An antibody against Immunity protein 7

The surface covered by this antibody Fv was a patch of acidic loop, helix and strand on Immunity protein 7, from Streptomycetaceae. Every structure and change in binding described here came from computation, and none from laboratory measurement.

Target: MFEYHGWINVQESAGAGADDDDFDDGRLREIVEGIERRIREIDSPYLLDLRWMNGQVFVHVGGFPNHRDAEIVGFFQEIGERAPGSYGLLHVRDDEDPARENEVLVIRMVRGRVTEHSEPLLSPCIPLLEDQFEG

Starting antibody: VH: EVQLVESGGGLVQPGGSLRLSCAASGFTFSDYIMTWVRQAPGKGLEWVSVIDTGGRTRYADSVKGRFTISRHNSKNTLFLQMNSLRAEDTAVYYCARLNEEGGMGVWGQGTTVTVSS VL: DIQMTQSPSSLSASVGDRVTITCRASQSVLFLLNWYQQKPGKAPKLLIFAADKLHTGAPSRFSGSGSGTDFTLTISSLQPEDFATYYCQQIEFYLRSTFGQGTKLEIK

The two are predicted to dock like this:
Amino acid sequence: MFEYHGWINVQESAGAGADDDDFDDGRLREIVEGIERRIREIDSPYLLDLRWMNGQVFVHVGGFPNHRDAEIVGFFQEIGERAPGSYGLLHVRDDEDPARENEVLVIRMVRGRVTEHSEPLLSPCIPLLEDQFEG
Amino acid sequence: EVQLVESGGGLVQPGGSLRLSCAASGFTFSDYIMTWVRQAPGKGLEWVSVIDTGGRTRYADSVKGRFTISRHNSKNTLFLQMNSLRAEDTAVYYCARLNEEGGMGVWGQGTTVTVSS
Amino acid sequence: DIQMTQSPSSLSASVGDRVTITCRASQSVLFLLNWYQQKPGKAPKLLIFAADKLHTGAPSRFSGSGSGTDFTLTISSLQPEDFATYYCQQIEFYLRSTFGQGTKLEIK
């Protein structure tokens, strides 16, 4: 089983400020068109959605396929590479990964760069794999 | 009950300045993106400026450098400071509130600015 | 800037007619396109937002369609109160905006 839930706020650059001159409208439009093409190519049977809300571009993902979906995980990273101002979270539970079968993995995007973390709040399986907490 | 009321329009000479106000009521003003739109006599609508909830501002090229949009959230008031006014700035000026998907669903009645010698 | 071109600039039609007004963007705007109705001496009213979503209180005879660069406003059966000027508007992702030049709909 492979469960994933995530979102990305899509930003064309990491240096965006409040000044009118700090925004590259054309570059963001190109990025969003590329993301829309990738969404159509992926043709996911699950949640894979791009929308605009209150001046922000979001991508939302979510699904529970029987097996790992490497294309969705790759797509999350691909957005960060295309849009280096982007930030977001992708929560993954992959019971086919022997190293992580009892944990919730958080893939965090900051300034387009992704890093992996353990979920500290919703990991009922993680306490079973860790040493007893001695407090 | 949701209402926008513009004020501050009038007759001004070229090169002069005016400050428009838009008083908001019936909603939580600080939660909404606000915009100015103008309409010259007998002409179409022209977007002028926008300010979001975090203070981000954008301007039409025709007014950039001369006009400044601002908001005072505790007073439920939107402003447009217009400097170096030109005859082509003559218009009815509307304030409007954006919905979450970008529609201008609430408009004021407009205030008239006339730039003439 | 993205330019918005409406067609036609004006048209005449009779009550009960089906009318279409088109709007073309100089670059793709995806689905970020709105339609407004304006009567003389009045502020504009929102009819359609996000290309095809009917604004609360707008009559169901109005519909929007299209994506990318080509958009259409349709009035399925004209009523006497529908004679007005119609504007399309695009909004860019970072909130800049442009309006079309307008379409005046008159009684034939």
């Amino acid at each position: 089983m492979f469960e994933y839930h995530g979102w990305i706020n899509v930003q064309e650059s990491a240096g965006a400020g409040a000044d009118d001159d700090d925004f590259d409208d054309g570059r963001l439009r190109e990025i969003v068109e590329g993301i829309e093409r990738r969404i159509r190519e992926i043709d996911s049977p699950y949640l894979l959605d791009l929308r605009w809300m209150n001046g922000q571009v979001f991508v939302h993902v979510g699904g529970f396929p029987n097996h790992r979906d490497a294309e969705i995980v790759g797509f999350f990273q691909e957005i960060g590479e295309r849009a280096p101002g982007s930030y977001g979270l992708l929560h993954v539970r992959d019971d086919e990964d022997p190293a992580r079968e009892n944990e919730v993995l958080v893939i965090r995007m900051v300034r387009g760069r992704v890093t992996e973390h353990s979920e500290p709040l919703l990991s009922p399986c993680i306490p079973l794999l860790e040493d007893q907490f001695e407090g | 009950e949701v209402q926008l009321v513009e004020s501050g329009g009038g007759l001004v000479q070229p090169g002069g300045s005016l400050r428009l106000s838009c008083a908001a009521s019936g909603f939580t003003f600080s939660d909404y993106i606000m915009t100015w739109v103008r309409q010259a006599p007998g002409k179409g609508l022209e977007w002028v400026s926008v300010i979001d909830t975090g203070g981000r501002t954008r301007y039409a090229d025709s007014v950039k450098g001369r006009f400044t949009i601002s908001r005072h959230n505790s007073k439920n008031t939107l402003f447009l400071q217009m400097n170096s006014l030109r005859a082509e700035d003559t218009a009815v000026y509307y304030c409007a509130r954006l919905n979450e998907e970008g529609g201008m669903g609430v408009w004021g009645q407009g205030t008239t600015v006339t730039v003439s010698s | 800037d993205i330019q918005m071109t409406q067609s036609p600039s004006s048209l005449s039609a009779s009550v009960g007619d089906r009318v279409t007004i088109t709007c073309r963007a100089s670059q793709s705007v995806l689905f970020l396109l709105n339609w407004y109705q304006q009567k003389p001496g009045k502020a504009p009213k929102l009819l359609i937002f996000a290309a095809d979503k009917l604004h609360t209180g707008a009559p169901s005879r109005f519909s929007g369609s299209g994506s990318g660069t080509d958009f259409t406003l349709t009035i399925s059966s004209l009523q006497p109160e529908d004679f007005a000027t119609y504007y399309c508007q695009q909004i860019e992702f970072y909130l800049r905006s442009t309006f079309g030049q307008g379409t005046k709909l008159e009684i034939k």

Numbering ran sequentially along each chain. Antibody residues are marked heavy or light, and the others are the target's. Initially, heavy CDR-H2 lay against D20 and F23, while light CDR-L3 reached between the helix bearing L28 and the strand bearing W52. Each variant was built on and compared with the reference, the best design so far.

The first variant combined light F93E and Y94F in CDR-L3. The phenylalanine had rested on L28, R29, V32, W52 and V57, and the tyrosine had hydrogen-bonded to Q11 and E12. For binding, the pair was predicted to be severely detrimental. No reliable binding arrangement emerged. Burying a charge in a greasy pocket was probably costly, though the missing hydroxyl may also have mattered.

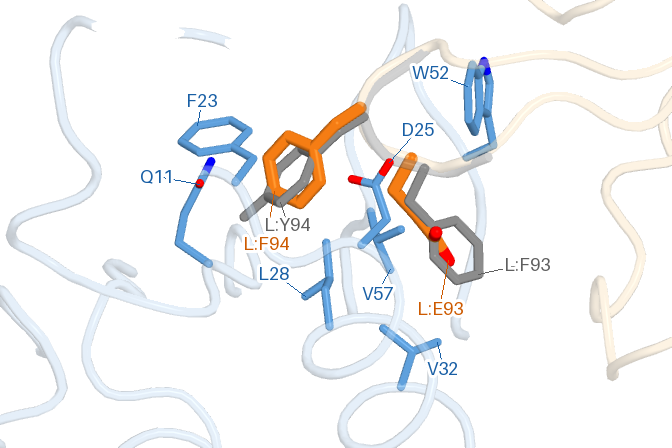
Light F93E and Y94F near target Q11, L28, V32 and W52, with old side chains gray, new ones orange and target residues blue. Each close-up shows one of several predicted models, with close polar atoms joined by dashes; the text goes by what most predictions agree on, which may be fewer bonds.

Next came heavy Y59F and light Y94M. The heavy tyrosine had held D20 through its backbone, and the light one had lain along F23, D24, D25 and L28. Following these swaps, the modelled complex showed greatly impaired binding. Heavy F59 left the target, and light M94 gave up the bonds to Q11 and E12. Heavy R58 also lost its salt bridge to D25, suggesting a wider disturbance of polar contacts.

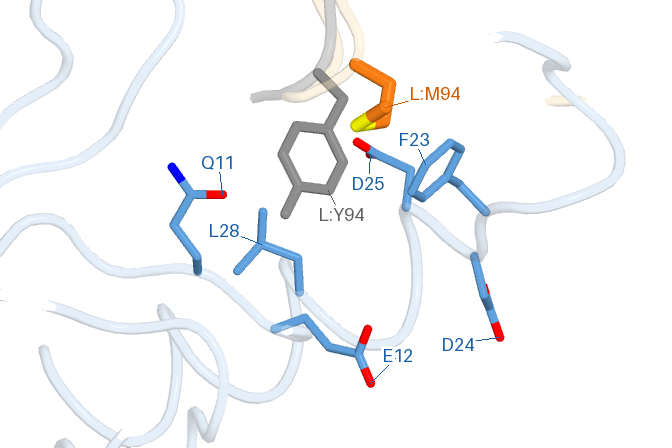
Light Y94M beside target Q11, E12, F23 and D25.

Heavy T57Y, at a CDR-H2 position that had only grazed A18 and D20, was paired with light F93M in the pocket by W52. Set against the reference, the prediction came out better, and both swaps were kept. Heavy Y57 hydrogen-bonded to A18 and D19, while light M93 preserved the pocket contacts and the backbone bond to W52. A flexible nonpolar chain apparently suited the pocket, but neither swap could be credited alone.

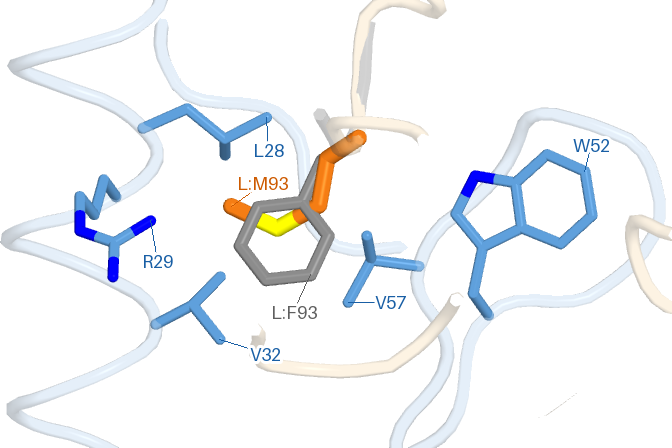
Light F93M among target L28, R29, V32, W52 and V57.

Heavy R56I replaced an arginine that touched A18 and F23 and bonded to the G55 backbone, while light L30P replaced a CDR-L1 leucine lying on R29, V32 and E33. The prediction made this a likely major setback. Isoleucine kept the packing without the bond, proline touched only V32, and light S28 lost its backbone bond to R29. Proline may have distorted the loop.

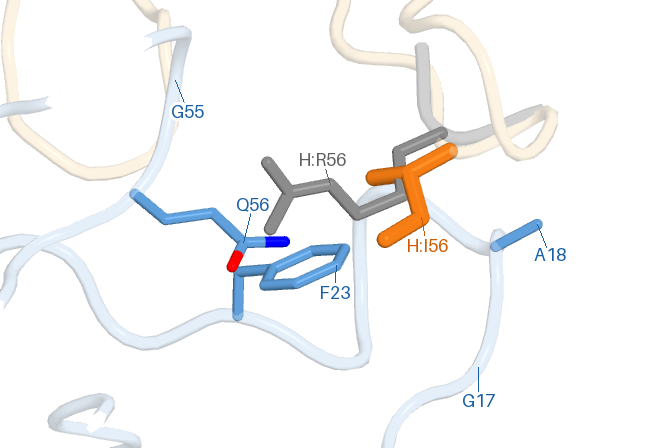
Heavy R56I near target A18, F23 and G55.

Light F31L and L95A shrank two side chains that touched W52, the phenylalanine also covering V32, L50, R51 and V57. With these in place, the antibody appeared to match the reference in predicted binding, and the reference stayed. Light L31 retained V32, W52 and V57, and light A95 made little contact. Light I91 moved onto W52, perhaps compensating.

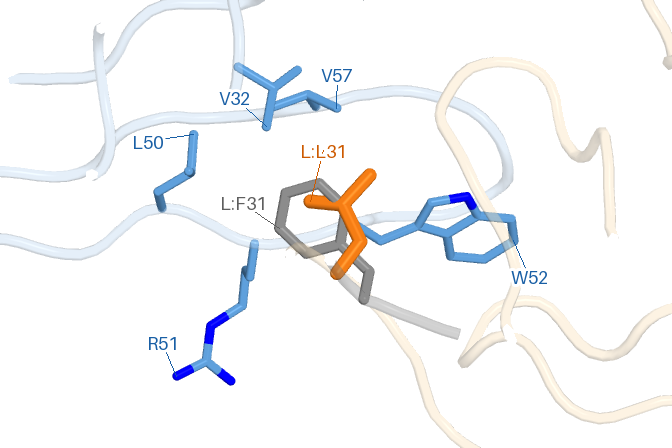
Light F31L against target V32, L50, R51 and W52.

Heavy Y57D and light Y94K put charges where tyrosines had bonded to D19 and E12, respectively. Their predicted effect on binding was detrimental. The lysine formed a salt bridge with E12 but left F23 and L28, and heavy R56 lost its contacts. The aspartate sat near D20, where like charges probably repelled.

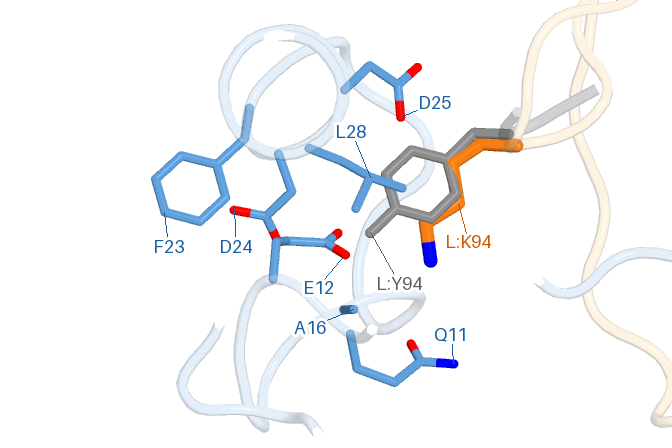
Light Y94K near target E12, F23, D25 and L28.

Light L30F and F31L exchanged neighbouring side chains, the first lying on the helix at R29, V32 and E33, the second spanning V32 and the W52 strand. After the exchange, the computed complex showed impaired binding. Light F30 reached E36 but left R29 and E33, light L31 left V32 and L50, and light M93 no longer packed on W52. Since light F31L had been tolerated earlier, the combination may have been responsible.

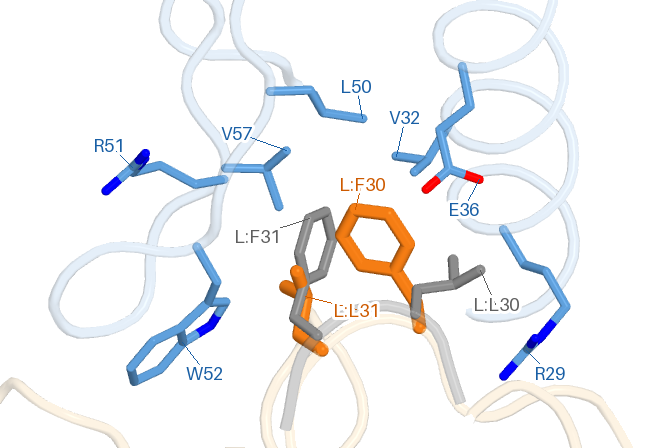
Light L30F and F31L by target V32, E36, L50 and W52.

Heavy E100D shortened a CDR-H3 residue that held N54, and light L30I reshaped the leucine on the helix. Against the reference, the prediction was about equivalent, and neither was adopted. Heavy D100 kept its bond to N54, understandably, since it ran between backbones. Light I30 touched only V32, and heavy R56 lost its bond to G55, at no evident cost.

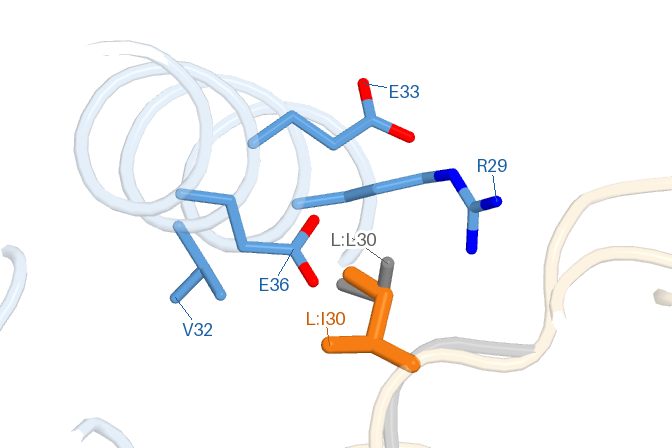
Light L30I beside target R29, V32 and E33.

Heavy R58H replaced an arginine salt-bridged to D20 and D25, and light Y94R replaced the tyrosine bonded to E12. This was likely a setback for predicted binding. Light R94 paired with E12 and bonded to Q11 and the backbones of V10 and G55, but the histidine scarcely reached D20. Losing heavy R58's salt bridges, along with heavy R56's contacts, plausibly outweighed those gains.

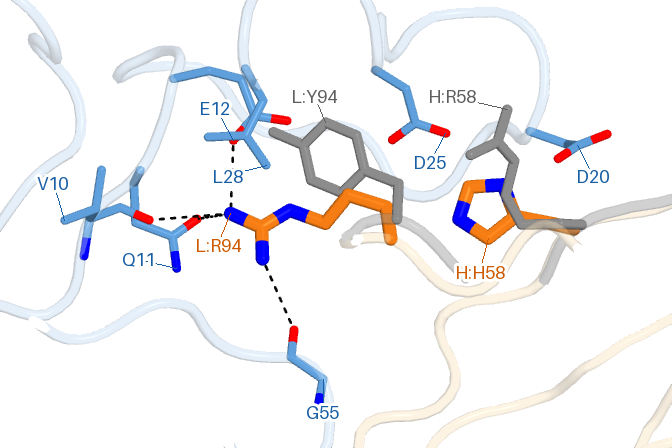
Light Y94R and heavy R58H near target V10, E12, D20, D25 and G55.

Light Q27I removed a CDR-L1 hydrogen bond to R29, and light E92S removed a negative charge near D25. So altered, the antibody appeared to fall far short of the reference in modelled binding. No dependable placement was found, so contacts could not explain it. The glutamate had paired with R29 in some models and may have been more useful than it looked.

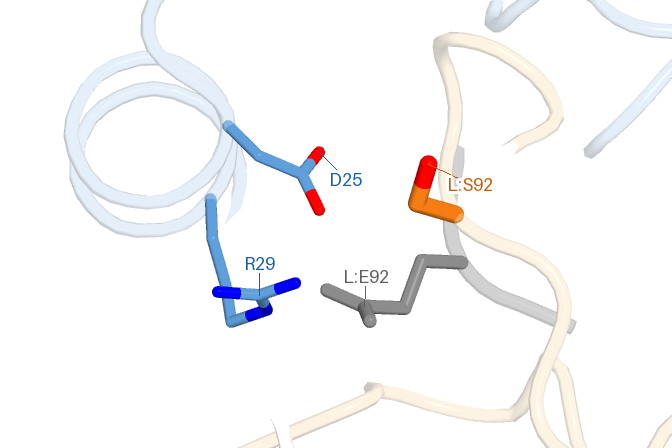
Light E92S near target D25 and R29.

Light L30F and Y94R then came together, replacing the leucine on the helix and the tyrosine between E12 and L28. For binding, the combination was computed to be beneficial, and it became the reference. Light F30 covered V32, E33 and E36. Light R94 paired with E12, bonded to the V10 and G55 backbones, and packed on F23 and L28. Both swaps had appeared in poorer variants, so retaining light F31 and heavy R58 probably mattered.

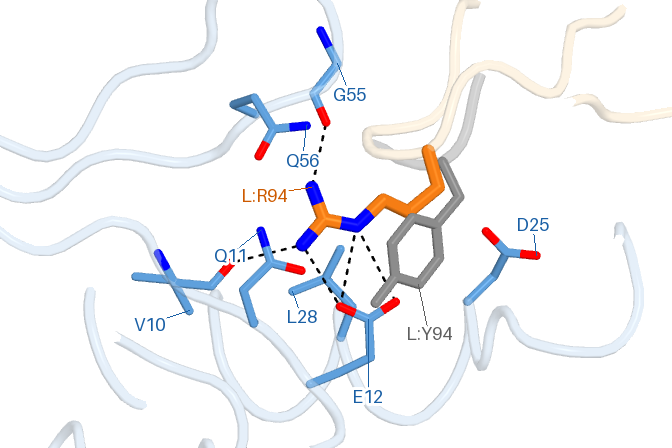
Light Y94R among target V10, E12, L28 and G55.

Heavy Y57V and Y59T removed rings that touched A18 and D19, and D20, respectively. Afterwards, the complex showed essentially unchanged predicted binding, so the tyrosines stayed. Valine made only glancing contact, while threonine kept the backbone bond to D20. Neither ring seemed essential.

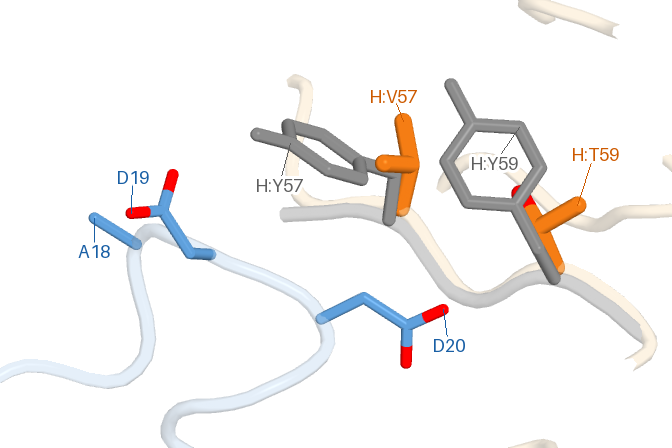
Heavy Y57V and Y59T beside target A18, D19 and D20.

Heavy D31T changed a CDR-H1 residue with no lasting target contact, and light S28K changed a serine whose backbone bonded to R29. Compared with the reference, the prediction was better, and both were carried forward. Lysine kept that bond and added a salt bridge to E36, while light F31 regained V32 and L50. The new charge pair was a plausible cause, though heavy T31, still out of contact, also removed a negative charge facing an acidic protein.

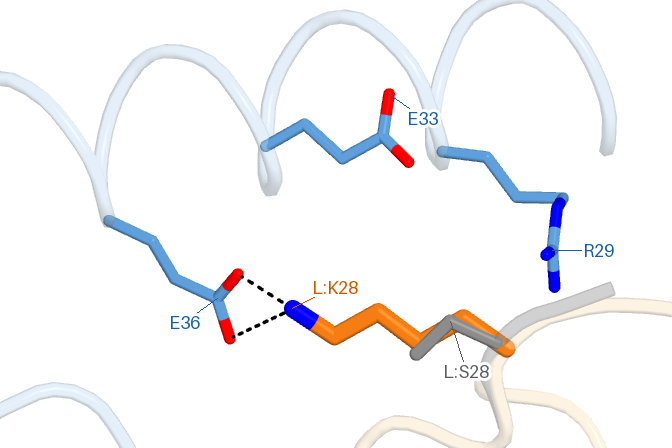
Light S28K near target R29, E33 and E36.

Heavy Y57P replaced the tyrosine bonded to A18 and D19, and light Q27Y replaced the glutamine bonded to R29. In the prediction, this was likely a wash, and the reference stood. Proline merely brushed the acidic loop, while light Y27 packed on R29 and bonded to E33, possibly offsetting any loss.

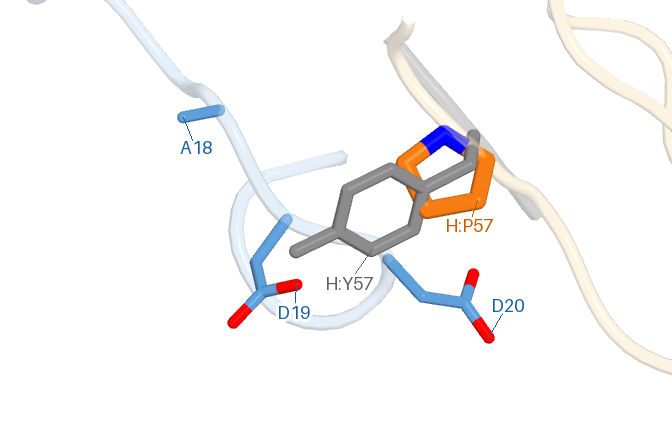
Heavy Y57P beside target A18, D19 and D20.

Light F31I replaced the ring on V32, L50, R51 and W52, and light R94L replaced the arginine paired with E12. With these swaps, the antibody appeared to underperform the reference badly in predicted binding, and both were dropped. Isoleucine hardly reached W52. Leucine still packed on F23 and L28 but could make no side-chain hydrogen bonds. Both losses probably contributed.

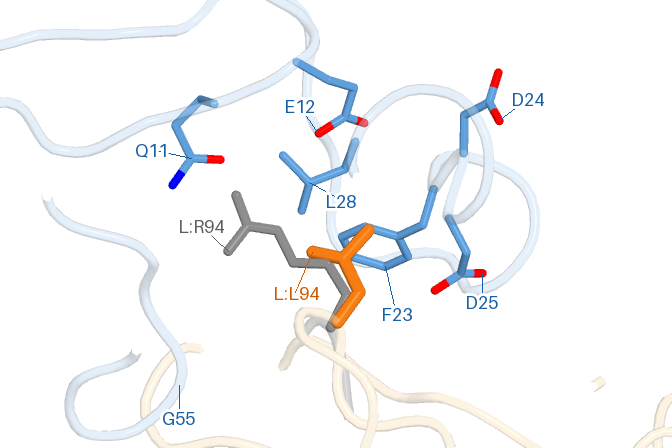
Light R94L near target E12, F23, L28 and G55.

The best design therefore carried heavy D31T and T57Y with light S28K, L30F, F93M and Y94R. It was predicted to bind far better than the start, with a confidently modelled interface.

Final antibody: VH: EVQLVESGGGLVQPGGSLRLSCAASGFTFSTYIMTWVRQAPGKGLEWVSVIDTGGRYRYADSVKGRFTISRHNSKNTLFLQMNSLRAEDTAVYYCARLNEEGGMGVWGQGTTVTVSS VL: DIQMTQSPSSLSASVGDRVTITCRASQKVFFLLNWYQQKPGKAPKLLIFAADKLHTGAPSRFSGSGSGTDFTLTISSLQPEDFATYYCQQIEMRLRSTFGQGTKLEIK

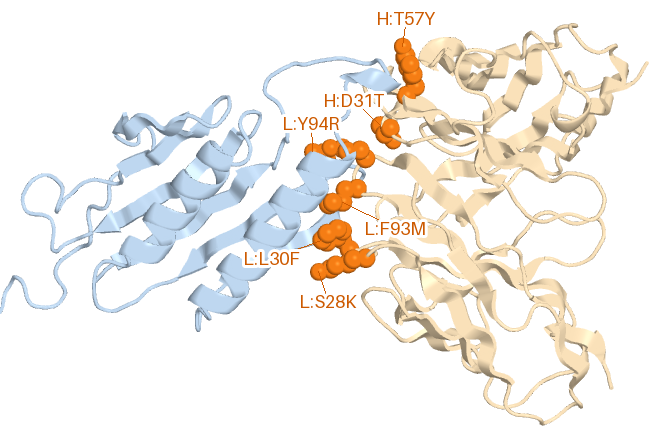
The final complex, with target pale blue, antibody pale orange and changed side chains as orange spheres.

Although swaps always came in pairs, the predictions favored a recognizable pattern: a nonpolar centre ringed by positive charge. At the centre, they favored methionine at light 93 against L28, V32, W52 and V57, flanked by phenylalanines at light 30 and 31. Around it, they favored arginine at heavy 58 for D20 and D25, lysine at light 28 for E36, and a long hydrogen-bonding side chain at light 94, ideally arginine, for E12. Heavy K64 supplied further salt bridges to D20 and D21, while heavy 57, 59 and 100 allowed some latitude.

The predictions disfavored variants with an acid at light 93 or heavy 57, a purely nonpolar residue at light 94, proline at light 30, isoleucine at heavy 56 or light 31, histidine at heavy 58, or light Q27I together with E92S.